Scientist: A tryptophan sits on a helix at the binding site of our target, an NAD(P)-dependent oxidoreductase from Radiobacillus. The target reads: MIVIHNCFHWIGYHLIQKFLEEGYEVTGCDSIQSEKKENLHMFVGRNSHFEFVDTLPENRIADNDVIYIDVQSNLLSIQNQQNDTHTINIPMLFGPFMDRDKDGFYEKENYISFDSETFQEEAIWIDDYMEVLWSILMDNPSSKDWVVKPFSKSVRQEEDEDNVLYIRQTEPTANRLKQLEEHYQTFANIY

The starting binder, a 64-residue minibinder, reads: LSEEEEMRSLGGVEVRTIEGGYEVSYEIRGVEIVRFAKNKEELDKILDELLEKYEKYMEKLEKR

Predicted structure:
């Protein structure tokens, strides 16, 4: 069973979908204070393997079959079946229901245009991140703090950490952006 | 180049010798991943992790 905090953050929503697709029971917890979160809840609430709760179960310790994931602003905090806590960063992600406007989005306090070199070089498609995340979570007993980054020609081993994973994207960023724009046009009132 | 591709293509895993260590490339679920190892001990650790994943994946396929 998977328990997700802040489950209707847009990245949390993709986590719900990913674990449901893989055949897991998912319990989600969030503060539903926006129309966007209400709509995301409605989308996943049709799945009988998803349960929404207002407050988390109190006995999160000593449950060997539960993985806890807390979606934070720039990282995922993971508590595994052995009560070990580790983190996985959230890189510059893009995908359905991301917080965006017509031409770009804010990362921290900086506006990033979808046309920018920064976006083209650093952005990671949400589905690629989800597959890597899945691989990390299935690699017990590793309790490392993982860092996920885009792979580029300038990447080299100067960072000196054995816990870094580089994603070489499966599709050009422009192709994924086109896919995202189609979704945005279809669901604009929900973003 | 080609020799590197042939030597370490076990289960889709490629290993290249680079300045300062090794570059390990592999694919998981359609996503291409790169990791670096500074020395042979780290490389062997990465390869052991990947072999363990591959064995688990093959066991799942046999049950289907």
């Amino acid at each position: 069973m998977i328990v997700i905090h802040n489950c209707f953050h847009w990245i949390g929503y993709h986590l719900i979908q990913k674990f449901l697709e893989e055949g897991y029971e998912v319990t989600g917890c969030d503060s539903i204070q926006s129309e966007k979160k209400e709509n995301l809840h409605m989308f996943v609430g049709r799945n009988s393997h998803f349960e929404f709760v207002d407050t988390l179960p109190e006995n999160r310790i000593a449950d060997n079959d539960v993985i806890y994931i807390d979606v934070q602003s720039n990282l995922l905090s993971i508590q595994n079946q052995q009560n070990d806590t580790h983190t996985i960063n959230i890189p510059m992600l893009f995908g359905p229901f991301m917080d965006r406007d017509k031409d770009g989005f804010y990362e921290k306090e900086n506006y990033i245009s979808f046309d920018s070199e920064t976006f083209q070089e650093e952005a990671i498609w949400i589905d690629d991140y989800m597959e890597v995340l899945w691989s990390i979570l299935m690699d017990n007993p590793s309790s490392k703090d993982w860092v996920v980054k885009p792979f580029s020609k300038s990447v080299r081993q100067e960072e000196d950490e054995d816990n870094v994973l580089y994603i070489r994207q499966t599709e050009p960023t422009a192709n994924r952006l086109k896919q995202l724009e189609e979704h945005y046009q279809t669901f604009a009132n929900i973003y | 180049l080609s020799e590197e591709e042939e030597m370490r293509s076990l289960g889709g895993v490629e290993v290249r010798t680079i300045e300062g260590g090794y570059e390990v490339s592999y694919e998981i679920r359609g996503v291409e991943i790169v990791r670096f190892a500074k020395n042979k001990e780290e490389l062997d650790k990465i390869l052991d992790e990947l072999l363990e994943k591959y064995e688990k994946y093959m066991e799942k396929l046999e049950k289907r």

How do they meet?

Colleague: A binder strand pairs with the target's backbone at Y166 and R168, while neighboring binder residues lie against the helix carrying that tryptophan, W134. Every structure and binding effect here is computed, with nothing made or measured. Each mutant is compared with the parent, the best design so far.

Scientist: How is binding affected by changing the binder's R to Y at position 29?

Colleague: Negatively, the prediction says. This loop arginine forms salt bridges with the target's E22 and E131. Tyrosine still rests against E131 and W134 but cannot pair charges, which probably costs more than escaping the target's like-charged K18 gains.

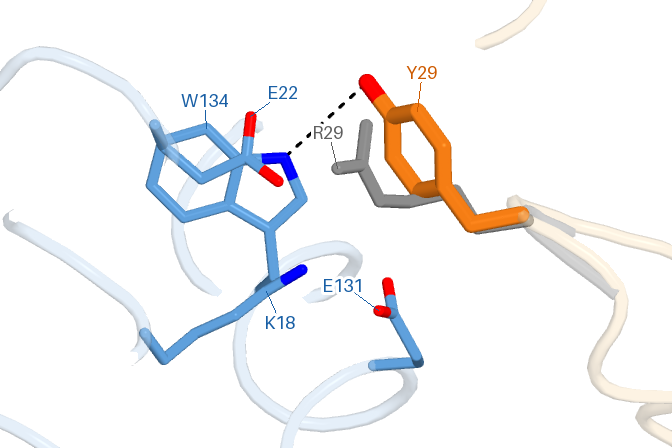
R to Y at position 29 near target K18, E22, E131 and W134, with the old side chain gray, the new orange and target residues blue. Only one of the repeated predictions is pictured each time, with dashes for its possible hydrogen bonds; the description keeps to bonds found in a majority of the models.

Scientist: After F to H at position 36, how well does it bind?

Colleague: Less well than before, by prediction. Both rings, on the pairing strand, touch the target's Q157 and Y166. Histidine is smaller and more polar, so I infer that this spot prefers a hydrophobic ring.

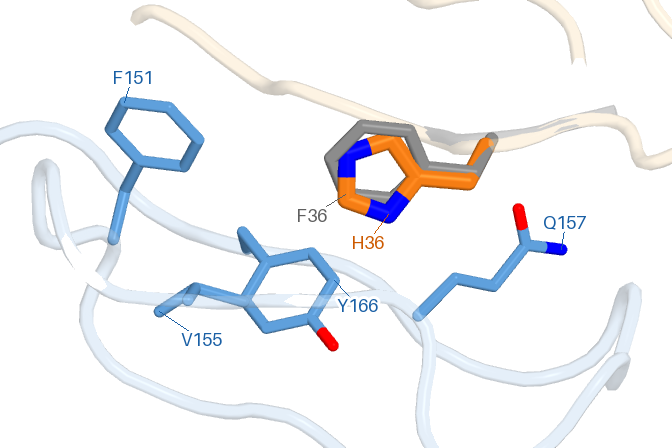
F to H at position 36, with target F151, V155, Q157 and Y166.

Scientist: Would R to L at position 35 tighten or loosen the grip?

Colleague: Loosen it greatly, in the model. This strand arginine lies against the target's W146 and L165 and hydrogen-bonds to the backbone of D162. With leucine, no reliable complex emerges. Hydrophobicity alone apparently cannot replace arginine's reach and polar tip.

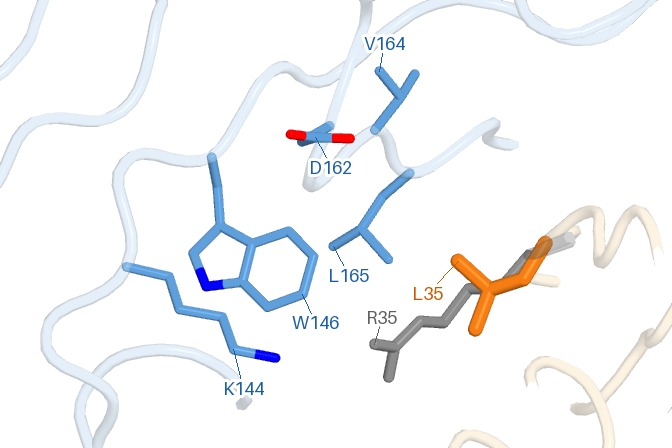
R to L at position 35, with target K144, W146, D162, V164 and L165.

Scientist: What about K to T at position 38 with K to D at position 45?

Colleague: Predicted binding hardly moves. Loop residue K38 touches the target's D160, and helix residue K45 sits near its like-charged K144; neither replacement keeps a steady contact. The binder's R35 also loses its hydrogen bond to D162, so that bond may be dispensable.

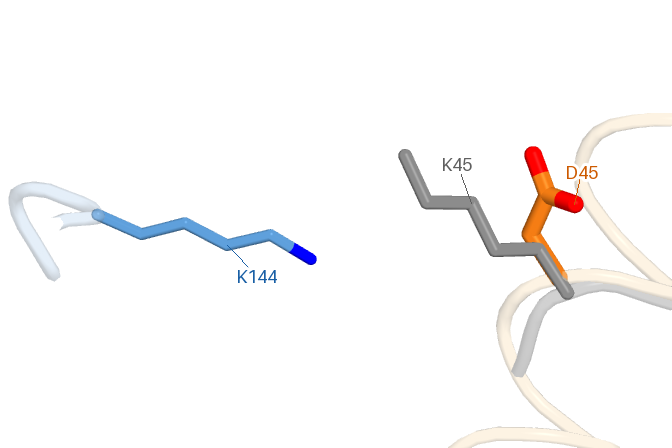
K to D at position 45, with target K144.

Scientist: How does it bind after E to Y at position 23 and V to R at position 31?

Colleague: Much less well, we expect, and its placement becomes uncertain. In the parent's strands, E23 forms a salt bridge with the target's R168, and V31 nestles against D128 and E131. Arginine might crowd that space despite the favorable charge, but this mutant cannot separate the changes.

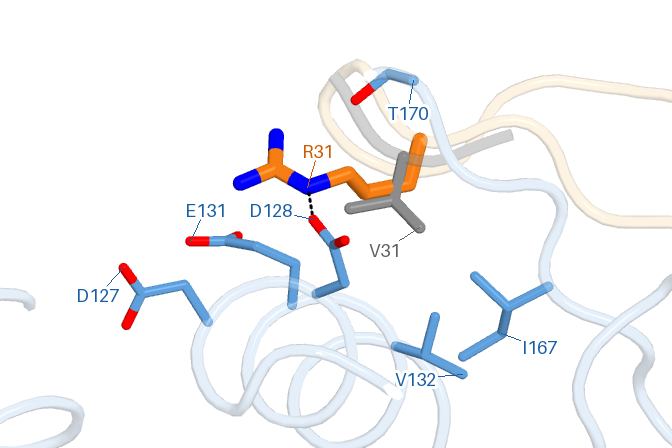
V to R at position 31, with target D127, D128, E131, V132, I167 and T170.

Scientist: Would I to M at position 28 tighten or loosen the grip?

Colleague: Neither, by prediction. From the binder's second strand, both side chains rest on the target's S135. One medium-sized hydrophobic residue seems to stand in for another.

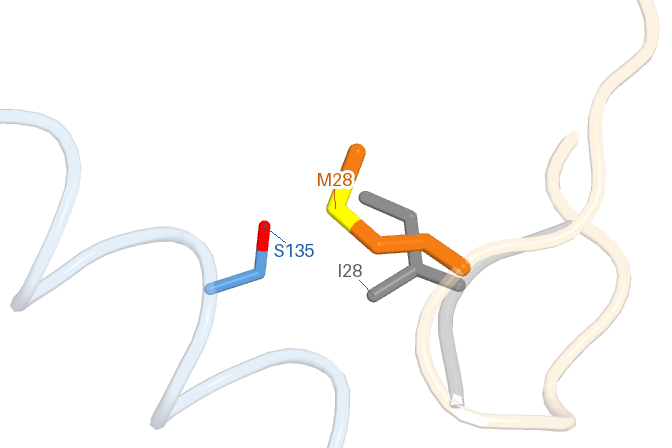
I to M at position 28, with target S135.

Scientist: How is binding affected by R to H at position 35?

Colleague: Very negatively, in the model. As with leucine, there is no trustworthy arrangement. Neither shorter residue substitutes, which suggests that arginine's long, charged side chain suits the surface at the target's W146 and L165.

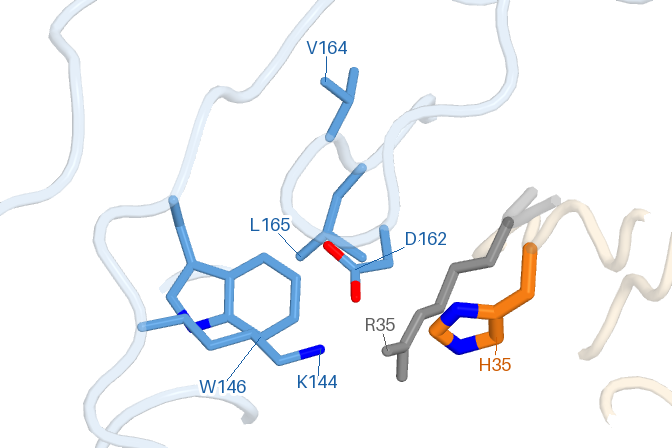
R to H at position 35, with target K144, W146, D162, V164 and L165.

Scientist: After I to R at position 28, how well does it bind?

Colleague: The prediction is less well than before. Arginine keeps the contact with the target's S135, reaches W134, and adds salt bridges to E131 and D139. Those gains don't explain the result, though partly burying a charge may cost more than they return.

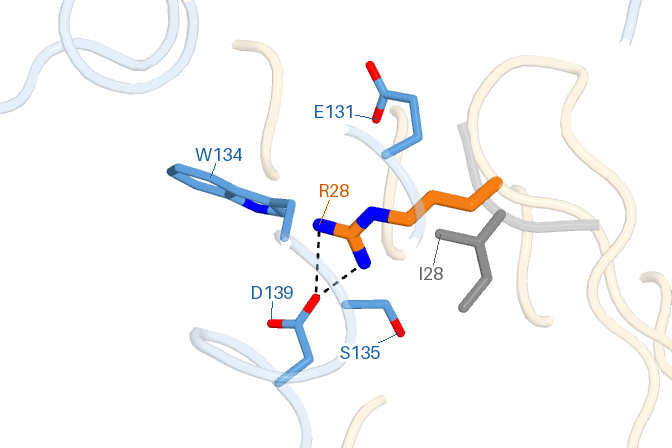
I to R at position 28, with target E131, W134, S135 and D139.

Scientist: Would E to K at position 49 tighten or loosen the grip?

Colleague: Loosen it, we expect. This helix glutamate only grazes the target's K144, and lysine only grazes N140, so contacts say little. Perhaps the acid offsets the positive charge where K144 approaches the binder's R35 and K45.

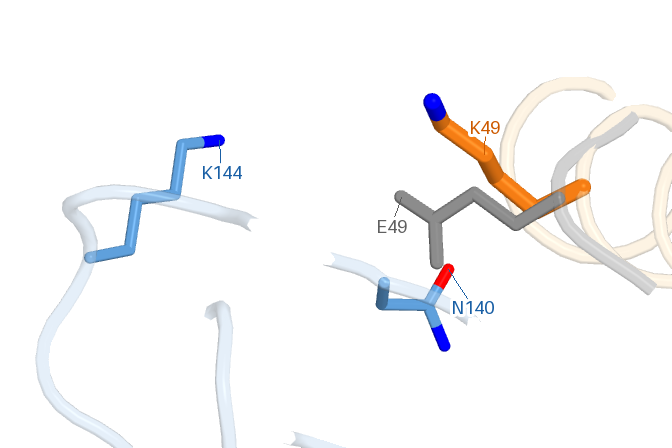
E to K at position 49, with target N140 and K144.

Scientist: How is binding affected by K to Y at position 60?

Colleague: Positively, by prediction, and this mutant becomes the parent. The lysine, late in the binder's second helix, has no steady partner. Tyrosine lies against the target's W134 and M138 and hydrogen-bonds to E22, including its backbone. The binder's Y57 now meets W134 too. A ring with a hydroxyl seems well suited to a hydrophobic patch with a polar rim.

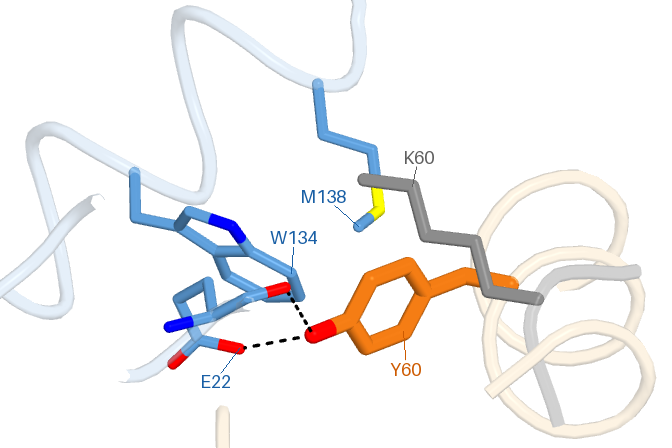
K to Y at position 60, with the old binder laid onto the new pose and target E22, W134 and M138.

Scientist: After E to R at position 52, how well does it bind?

Colleague: Better than before, in the model, so the parent takes this change. The glutamate makes no lasting contact, whereas arginine, on that same helix, forms a salt bridge with the target's D139 and touches P141. The binder's K53 gives up its own bridge to D139, so arginine may simply be the better-placed partner.

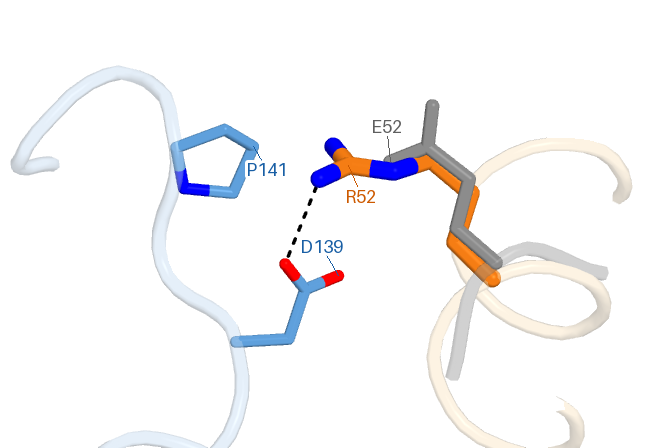
E to R at position 52, with target D139 and P141.

Scientist: Would I to F at position 28 with K to L at position 53 tighten or loosen the grip?

Colleague: Tighten it, the prediction says, and both are carried forward. Phenylalanine keeps isoleucine's contact with the target's S135 and adds W134. Leucine trades lysine's hydrogen bonds to the backbone of S135 and D139 for packing against S135 and M138. Together they plausibly extend the hydrophobic cover over this helix, though neither can claim the credit alone.

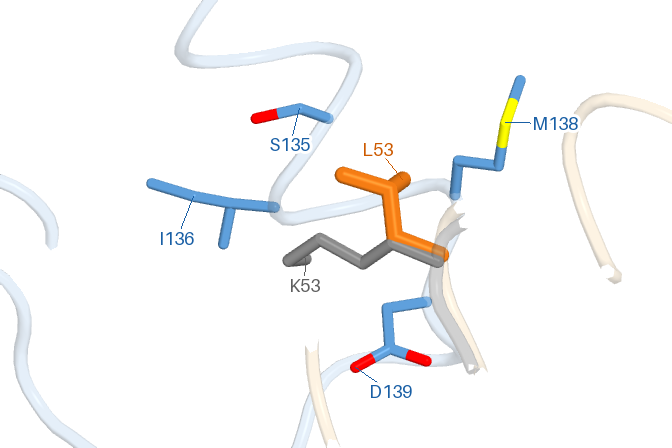
K to L at position 53, with target S135, I136, M138 and D139.

Scientist: How is binding affected by V to I at position 34?

Colleague: It isn't, really, in the model, so valine stays. Both residues touch the target's F151 and pair with the backbone of Y166. Isoleucine also reaches R168, but the strand pairing, which either branched residue supports, probably matters more.

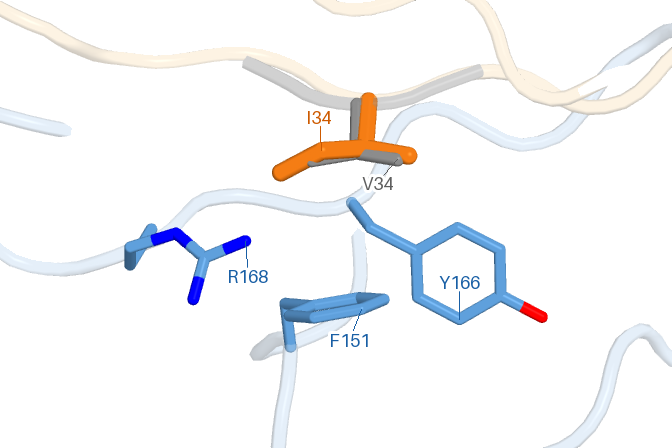
V to I at position 34, with target F151, Y166 and R168.

Scientist: After E to R at position 42, how well does it bind?

Colleague: About as well as before, we expect, and the parent stands. On the binder's helix, a like-charge approach to the target's D162 becomes a salt bridge. That sounds useful, but a charge pair on a target loop may be too exposed to water to add much.

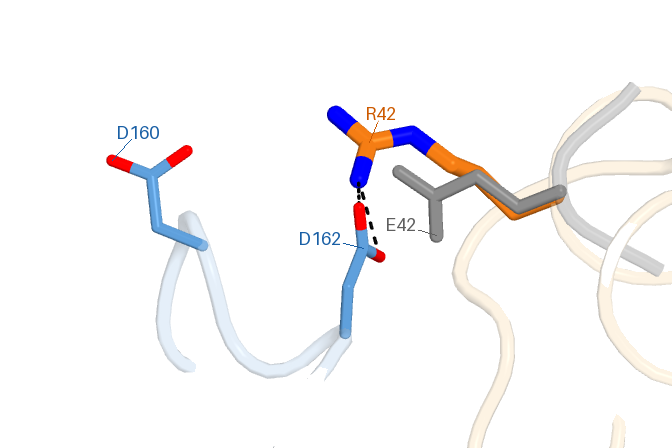
E to R at position 42, with target D160 and D162.

Scientist: Would E to M at position 23 tighten or loosen the grip?

Colleague: Neither, by prediction, so glutamate remains. Methionine exchanges the salt bridge with the target's R168 for contact with F151. Losing that bridge alone therefore seems unlikely to explain the earlier double mutant, although tyrosine there could have its own cost.

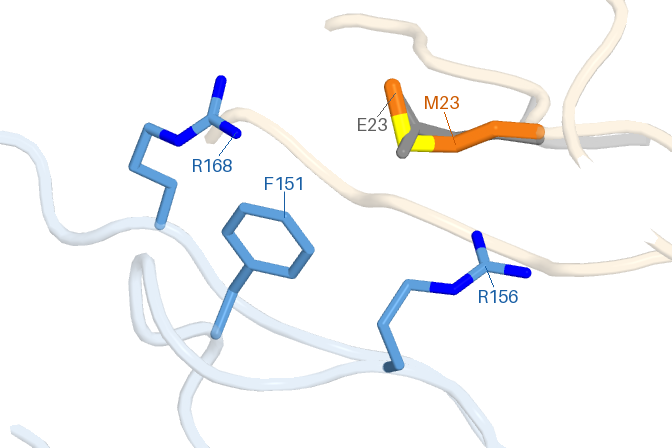
E to M at position 23, with target F151, R156 and R168.

Scientist: How is binding affected by F to A at position 28?

Colleague: Negatively, in the model. The ring covers the target's W134 and S135, while alanine merely brushes E131 and S135. Across the variants here, hydrophobic bulk appears to be what counts.

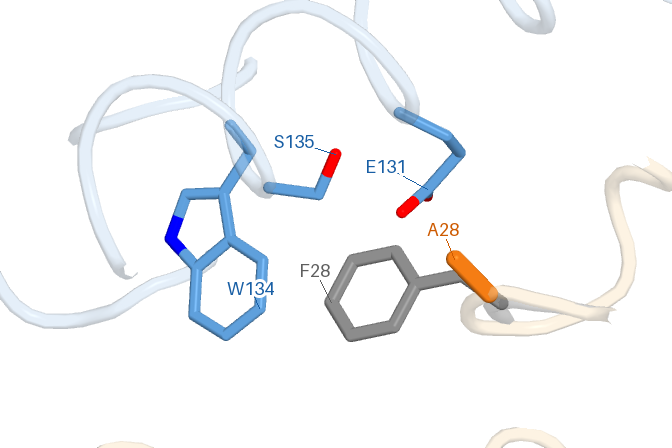
F to A at position 28, with target E131, W134 and S135.

Scientist: Which design is best overall?

Colleague: The parent carrying F28, R52, L53 and Y60. It is predicted to bind far better than the start, with a confidently modelled interface: LSEEEEMRSLGGVEVRTIEGGYEVSYEFRGVEIVRFAKNKEELDKILDELLRLYEKYMEYLEKR

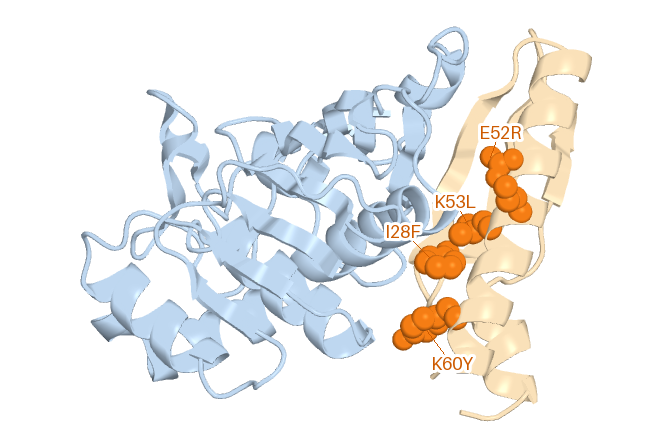
The whole final complex, target pale blue and binder pale orange, with side chains that differ from the start as orange spheres.

Scientist: So what does this target want from a binder?

Colleague: The predictions favor a strand paired with the target's Y166 and R168 through binder positions 32 and 34, with arginine at 35 against W146 and phenylalanine at 36. Over the target's W134, S135 and M138, they favor hydrophobic cover from the binder's F28 and L53 together, plus Y57 and Y60. Around that patch, binder arginines at 29 and 52 meet the target's acids, and glutamate at 49 pairs with its K144.

They disfavor leucine or histidine at binder position 35, histidine at 36, tyrosine at 29, lysine at 49, arginine or alanine at 28, and tyrosine at 23 combined with arginine at 31. An added salt bridge does not by itself mean better predicted binding.